Client: The target is a bacterial ABM domain-containing protein.

Target sequence: MSIWVILKSQVKSEKYDDLMGFLEKNLPRVRSFPGCFGVSVQRSSDDRTMLFQERWLSRSHHESYLESISQNGVMEALAGFLEKPPEILYLEDVDI

Starting binder sequence: DEEIVEKMAAKTIKEVNASSAKTVPVKFNIKDYGLSPKEKDRIELIAYALHKLLKAKLGNVYVSVVAERDAEDGDPHIYIEIQRQ

A model of the two together, with the target as the first chain:
Amino acid sequence: MSIWVILKSQVKSEKYDDLMGFLEKNLPRVRSFPGCFGVSVQRSSDDRTMLFQERWLSRSHHESYLESISQNGVMEALAGFLEKPPEILYLEDVDI
Amino acid sequence: DEEIVEKMAAKTIKEVNASSAKTVPVKFNIKDYGLSPKEKDRIELIAYALHKLLKAKLGNVYVSVVAERDAEDGDPHIYIEIQRQ
Repeated sequence: MSIWVILKSQVKSEKYDDLMGFLEKNLPRVRSFPGCFGVSVQRSSDDRTMLFQERWLSRSHHESYLESISQNGVMEALAGFLEKPPEILYLEDVDI
Repeated sequence: DEEIVEKMAAKTIKEVNASSAKTVPVKFNIKDYGLSPKEKDRIELIAYALHKLLKAKLGNVYVSVVAERDAEDGDPHIYIEIQRQ
């Protein structure tokens, strides 16, 4: 039923701390969007790669979230911290 | 599963109303509601319905709902966190 949504982001030089402040304010919003079953965040040791591991009820629910933030300015604000748009993977569990 | 969702929502709202904390955690062991760990899809649909109901009833809050196994006992739980905006 639910799926993994993985976002891999490249953080602009010297923007890591600003991005952390942004995420502290905005991660509750993504976690509160219906269909989100969790968000965890990881970083590379040089602070240039940031990984978002998210669990969503479906791809459609995540796409609805993306549409919502494209209309309220959050997506544009996030983009200001990143070198390029995040890579997004939609992944299903493998039963092994 | 409307009855289960309503019971969980009522308990969550009661705990939120009884606390002045900015963040109120609530959890439910799904076995206490007669659910089996094998019913993963059913548990996730309950968690989704609960999420929507809490957002509708509480209004000006952030609602987080996660369905996963508890690290200590391995039983499936629904974890809720209500954060006042």

Consultant: All structures and binding effects here are inferred by computation rather than observed.

Client: Does H51L make the binder a weaker or stronger partner for the target?

Consultant: Much weaker, the prediction suggests. H51, in the binder's second helix, rests against target S32 and hydrogen-bonds to its backbone. Leucine cannot make that bond, which may be why this candidate has no reliable bound pose. H51 stays.

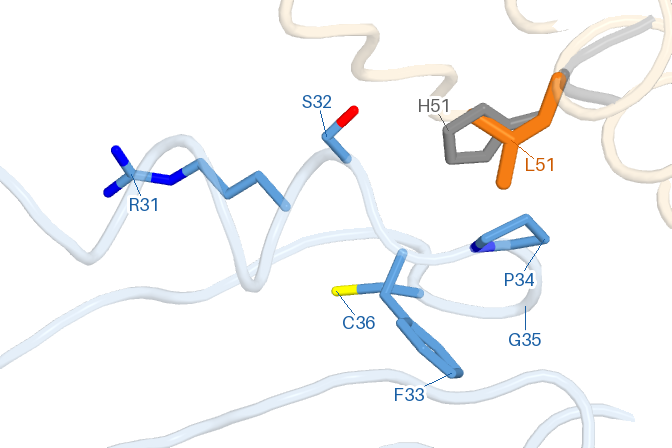
H51L overlaid on the earlier pose by target R31 to C36, with the old side chain gray, the new one orange and the target blue. These views use one predicted model apiece and draw its polar contacts as dashes; a bond that most other predictions lack is treated as absent in the text.

Client: Is Y62F enhancing, neutral or detrimental for affinity?

Consultant: Strongly detrimental, as modelled. Y62, on the binder's second strand, lies against target P28, R29 and S32, and with phenylalanine the placement becomes uncertain. The missing hydroxyl has no evident hydrogen bond to the target, so the contacts leave the loss unexplained. Tyrosine is kept.

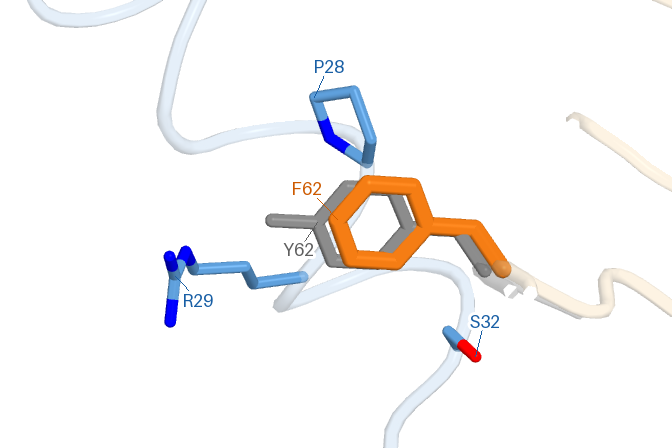
Y62F beside target P28, R29 and S32.

Client: Is V66R expected to increase affinity?

Consultant: Yes, an increase is expected, and this becomes the working design. The second-strand valine grazes target F37 and G38, while arginine grazes only F37. Such faint contacts do not account for the gain.

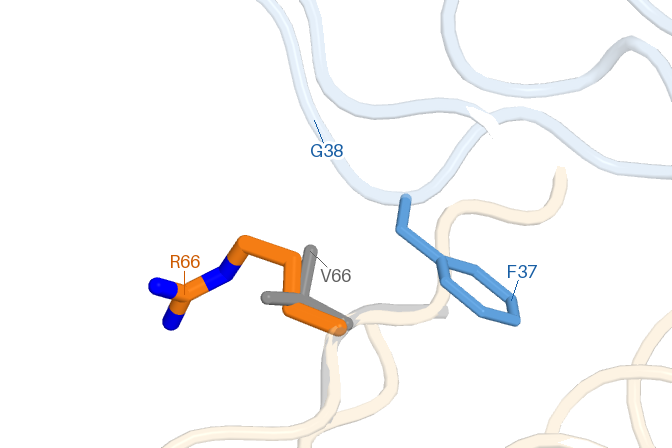
V66R near target F37 and G38.

Client: Does Y48F give a weaker or stronger partner?

Consultant: Weaker, by prediction, so it is dropped. Y48, in the second helix, sits against target P34, G35, L57 and H61 and hydrogen-bonds to H61. Phenylalanine preserves the packing but loses the bond, the likely cost. Binder K52 also leaves target P34.

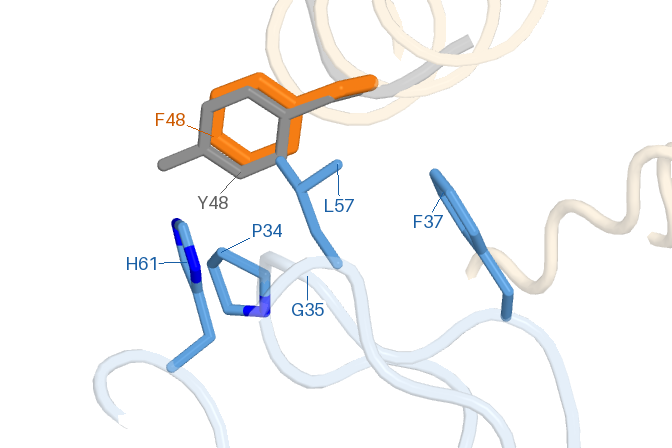
Y48F among target P34, G35, F37, L57 and H61.

Client: How would you classify K55L?

Consultant: Enhancing, as computed, and it joins the working design. The second-helix lysine hydrogen-bonds to target S32 and touches P34; leucine retains only the P34 contact. Binder K40 also loses its salt bridge to target D93 and its proximity to the like-charged target R55. A branched hydrocarbon against the proline ring seems worth more than the lysine's bond.

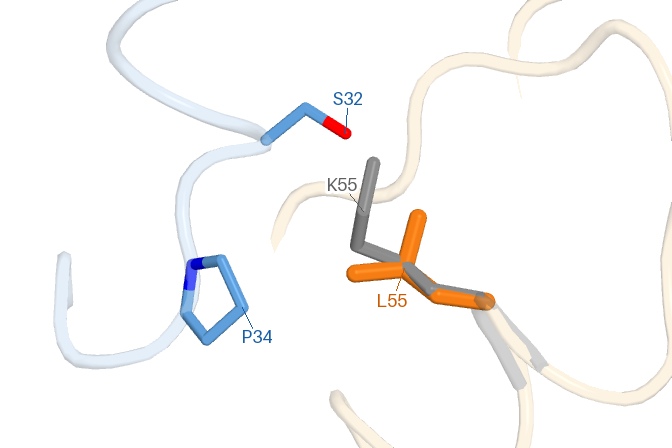
K55L beside target S32 and P34.

Client: Should T23V raise affinity?

Consultant: No; essentially no change is expected. Neither side chain makes lasting target contact from the binder's first strand. Binder K40 regains its salt bridge to target D93, along with the nearby positive charge of target R55, for no net benefit. T23 remains.

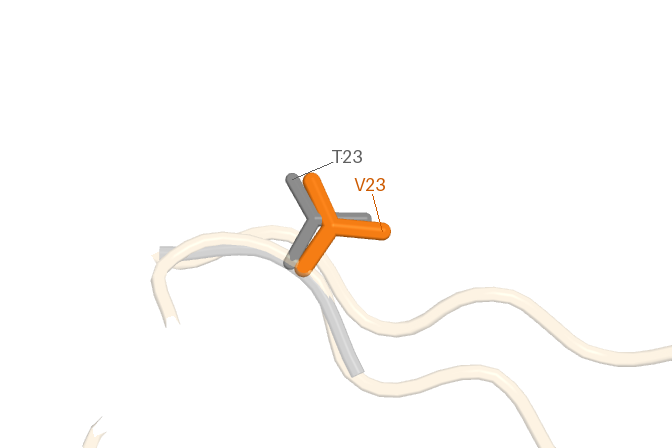
T23V, with no target residue close enough to draw.

Client: Is the L55Q candidate weaker or stronger?

Consultant: Far weaker in the prediction, so leucine stays. Glutamine gives up target P34 and only brushes S32. Binder K52 also loses P34, and binder V63 loses its backbone hydrogen bond to S32. The K40 salt bridge returns and binder R66 meets target G38, but these apparently cannot make up for a looser hold on the target's loop.

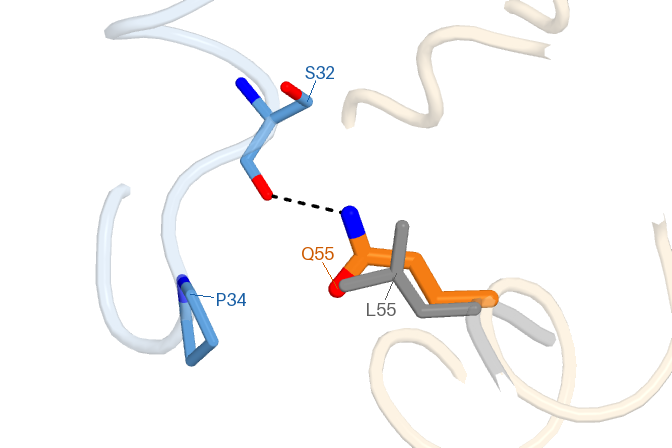
L55Q beside target S32 and P34.

Client: Where does Y48F+L55M fall: enhancing, neutral or detrimental?

Consultant: Heavily detrimental, as predicted, and neither substitution is kept. F48 again lacks the bond to target H61, while methionine lies against target S32 instead of P34. Both may contribute, with methionine suggesting that hydrophobicity alone is not enough at binder position 55.

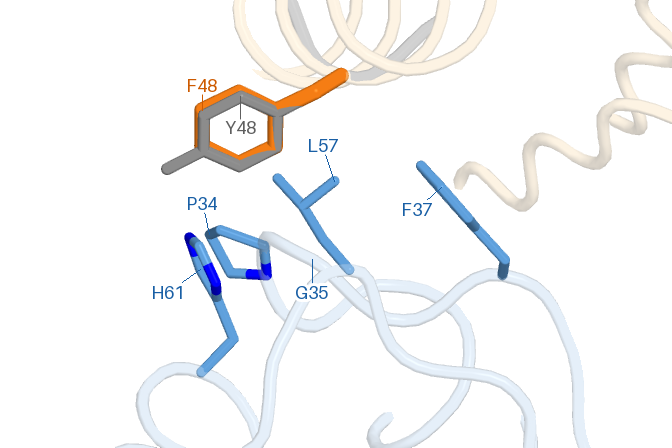
Y48F in this candidate, among target P34, G35, F37, L57 and H61.

Client: Is an increase in affinity expected from L55M+V65Q?

Consultant: No; a large decrease is expected, and the pair is discarded. Methionine leaves target P34 and merely skims S32. On the second strand, V65 skims target C36, F37 and G38, whereas glutamine presses against F37. The K40 salt bridge reappears, but binder A47, H51 and K52 lose their packing with target F37, S32 and P34, respectively. The blame cannot be divided between the substitutions.

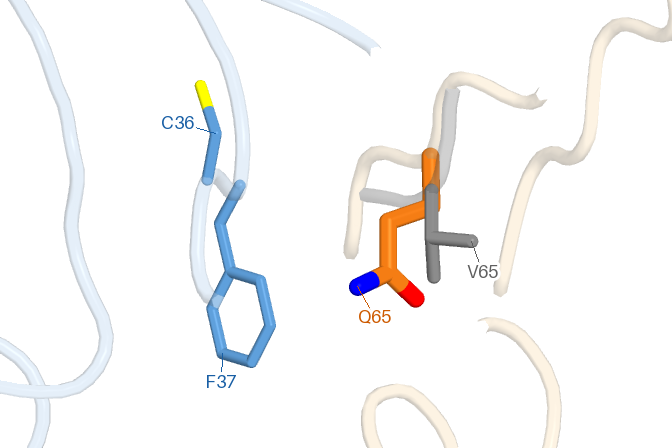
V65Q near target C36 and F37.

Client: Would A47K+Y62F bind more weakly or more strongly?

Consultant: Much more weakly, the modelling suggests, with no trustworthy pose. A47, in the second helix, fits against target F37, where a long, charged lysine might be awkward. But Y62F, at the contact with target P28, R29 and S32, already unsettles the prediction alone, so this says little about lysine. Both are left out.

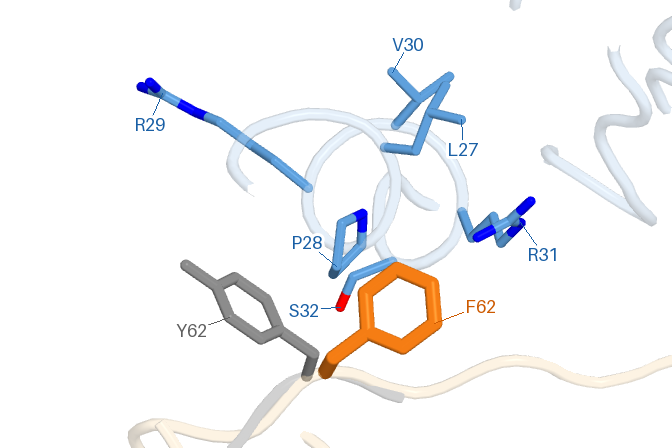
Y62F overlaid on the earlier pose, beside target L27 to S32.

Client: How do you classify Y48F alone, now that the working design has L55?

Consultant: Detrimental again in the prediction, and not adopted. The ring keeps its neighbours, and the only lost contact is the hydrogen bond to target H61, which supports a role for the hydroxyl. The drop is smaller than with Y48F+L55M, implying that methionine adds a cost of its own.

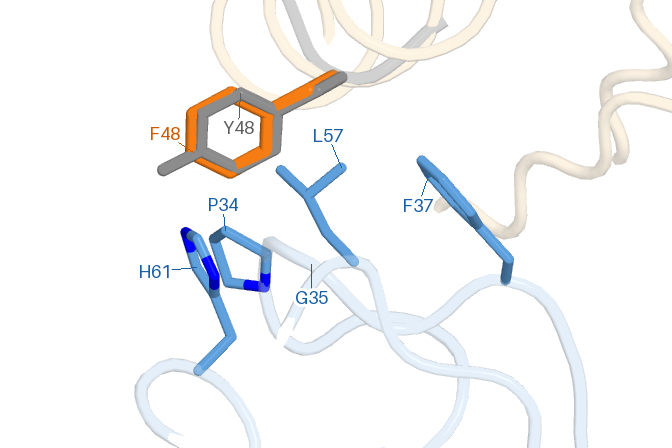
Y48F against target P34, G35, F37, L57 and H61.

Client: Is A49D+H51Q likely to increase affinity?

Consultant: Yes, an increase is predicted, and both enter the working design. Second-helix position 49 has no persistent target contact as alanine or aspartate. Q51 trades histidine's contacts with target S32 for hydrogen bonds to the backbone of target R31, F33 and G35, and binder Y48 and V65 gain packing on target F37. A flexible amide that both donates and accepts hydrogen bonds plausibly suits this exposed backbone, though neither substitution is tested alone.

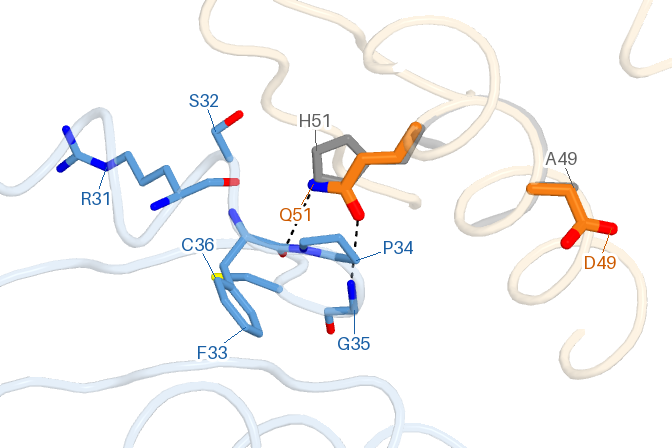
H51Q and A49D, with target R31 to C36.

Client: Is the T23I candidate a weaker or stronger partner?

Consultant: Apparently neither, as computed. Isoleucine, like threonine, makes no stable contact with the target. Binder L45 slips off target M1 at no evident cost, and the working design is unchanged.

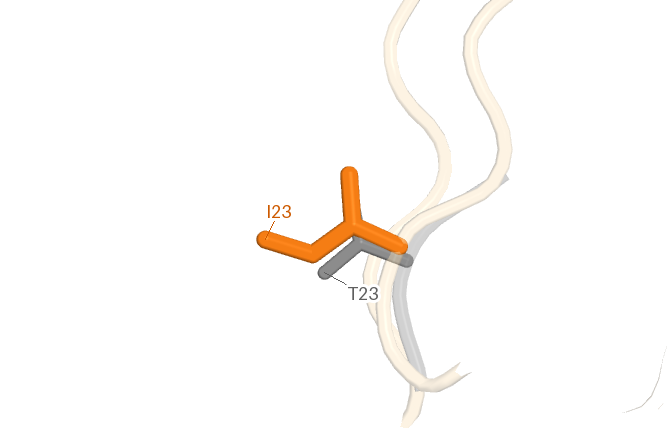
T23I, with no target residue near enough to show.

Client: Which class does Y48I belong in?

Consultant: Severely detrimental, as modelled, so Y48 stays. Isoleucine touches target G35, F37 and L57 but loses P34 and H61, hydrogen bond included. Binder L45 picks up target L57, while binder D41 and E44 lose their bonds to the backbone of target M1 and S2. A short, branched side chain probably cannot span the space that the ring fills.

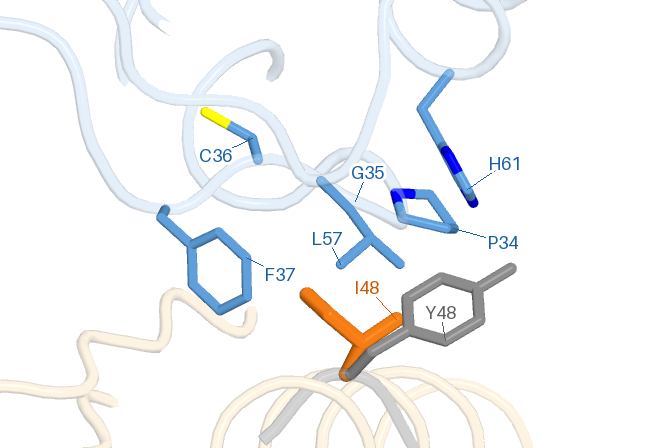
Y48I among target P34 to F37, L57 and H61.

Client: Do you expect higher affinity from Y48M?

Consultant: No; a steep decrease is expected, and it is set aside. Methionine reaches target H61 as well as G35, F37 and L57, but it cannot reproduce the hydrogen bond and misses P34. Since phenylalanine keeps P34 and loses less affinity in the predictions, both ring and hydroxyl seem to count.

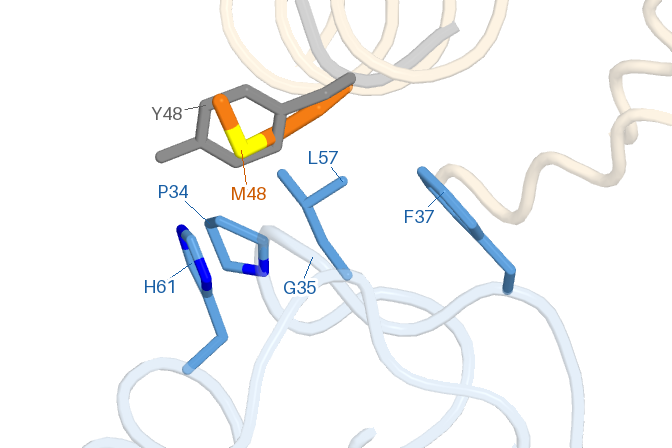
Y48M among target P34, G35, F37, L57 and H61.

Client: Does V63I weaken or strengthen binding?

Consultant: It is predicted to weaken it, so valine is retained. This second-strand residue bonds to target S32 through its backbone, and isoleucine does the same. Binder V65 comes away from target F37, so the extra bulk may shift the strand, but that is tentative.

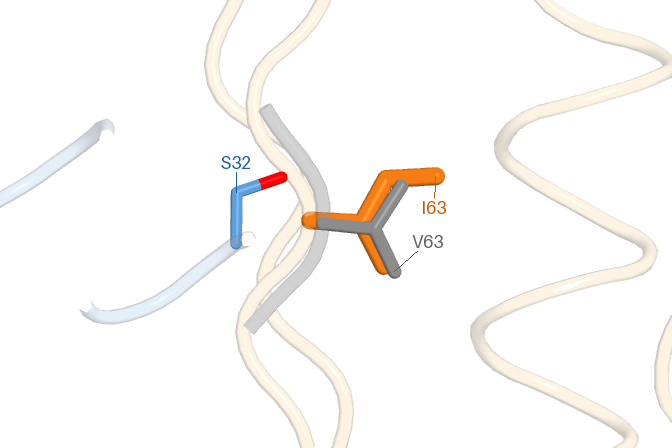
V63I beside target S32.

Client: Is E44R enhancing, neutral or detrimental?

Consultant: Sharply detrimental in the prediction, and E44 stays. This second-helix glutamate hydrogen-bonds to both the side chain and backbone of target S2, and lies against S2 and F37. Arginine loses the backbone bond and brings a positive charge near target R55, while binder V65 leaves target F37. The lost bond and the repulsion probably both hurt.

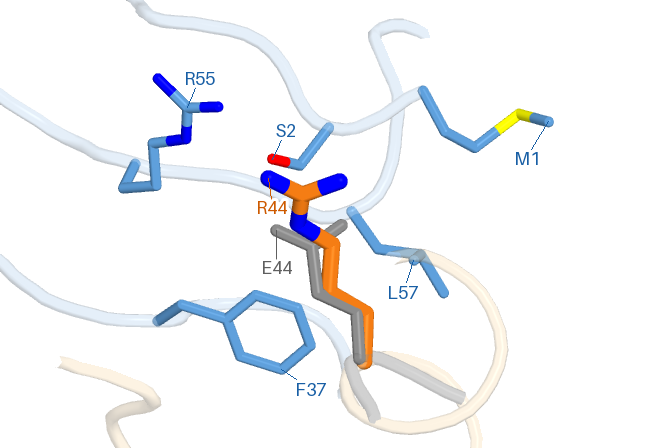
E44R near target M1, S2, F37, R55 and L57.

Client: Is S64G+A67P expected to raise affinity?

Consultant: Yes, a rise is expected, and both are carried forward. On the second strand, glycine gives up most of serine's contact with target R31, while proline meets target F37, which alanine does not steadily touch. Binder R66 also settles against F37 as V65 leaves it, Q51 adds a bond to the backbone of target C36, and binder R69 comes near the like-charged target R55. The pair may reseat the strand around F37, but neither can be credited separately.

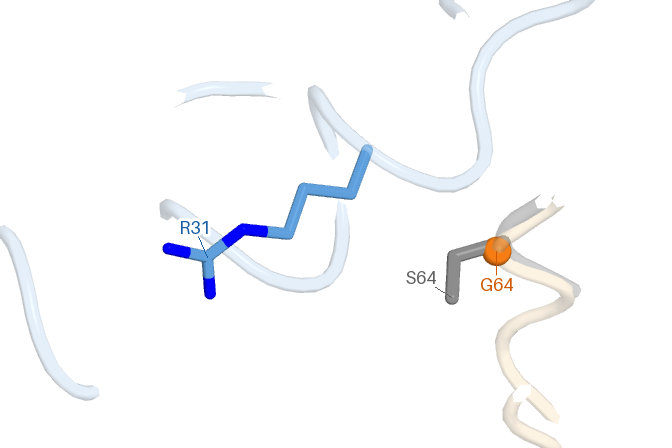
S64G beside target R31.

Client: Is Y48T+R69Y a weaker or stronger partner?

Consultant: Weaker, the computation suggests, so it is not kept. Threonine retains only target L57 from tyrosine's contacts. R69, in a binder loop, hydrogen-bonds to target S2, lies against target R55 and forms a salt bridge with target D93; tyrosine there makes no lasting contact. Binder Q51 switches a backbone bond from target C36 to S32, and binder K52 regains target P34. Either substitution could cause the loss, and the contacts do not explain why it is milder than with Y48I or Y48M.

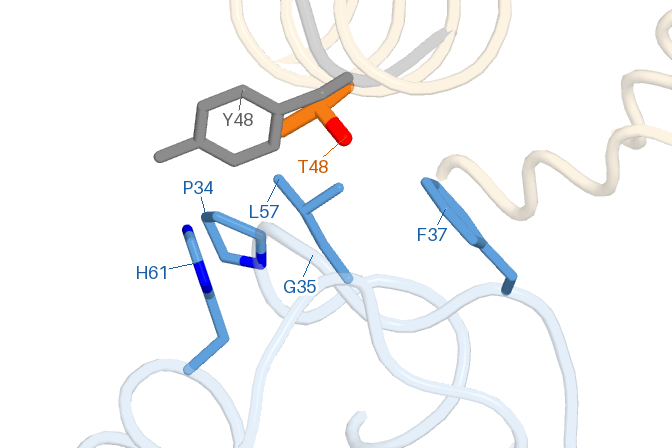
Y48T among target P34, G35, F37, L57 and H61.

Client: Which design comes out best overall?

Consultant: The one carrying A49D+H51Q+K55L+S64G+V66R+A67P. It is predicted to bind far better than the starting design, and its modelled interface is confident.

Its sequence: DEEIVEKMAAKTIKEVNASSAKTVPVKFNIKDYGLSPKEKDRIELIAYDLQKLLLAKLGNVYVGVRPERDAEDGDPHIYIEIQRQ

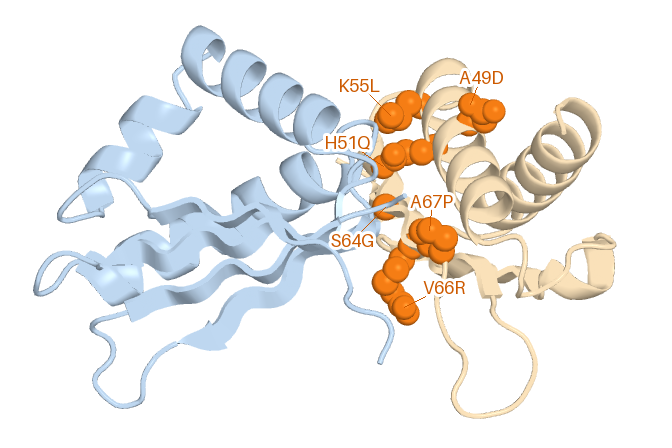
The whole final complex, with the target pale blue, the binder pale orange and side chains that differ from the start as orange spheres.

Client: What does this target want from a binder?

Consultant: The predictions favor a close fit around the target's stretch from P28 to F37. On the binder's second helix, that means tyrosine at 48 to fill the space by target P34 and L57 and bond to H61, a hydrogen-bonding side chain such as glutamine at 51 for the exposed backbone, and leucine at 55 against P34. Glutamate at 44 holds target S2, with binder D41 and L45 at target M1.

From the binder's strands, they favor tyrosine at 62 against target P28, R29 and S32, and valine at 63, whose backbone bonds to S32. Binder A47, R66 and P67 gather around target F37, and binder R69 pairs with target D93, though the separate worth of A47, P67 and R69 is untested.

They disfavor replacing either of those tyrosines, even with phenylalanine, and putting leucine at 51, glutamine or methionine at 55, isoleucine at 63 or arginine at 44. Making position 23 more hydrophobic, away from the interface, brings no predicted benefit.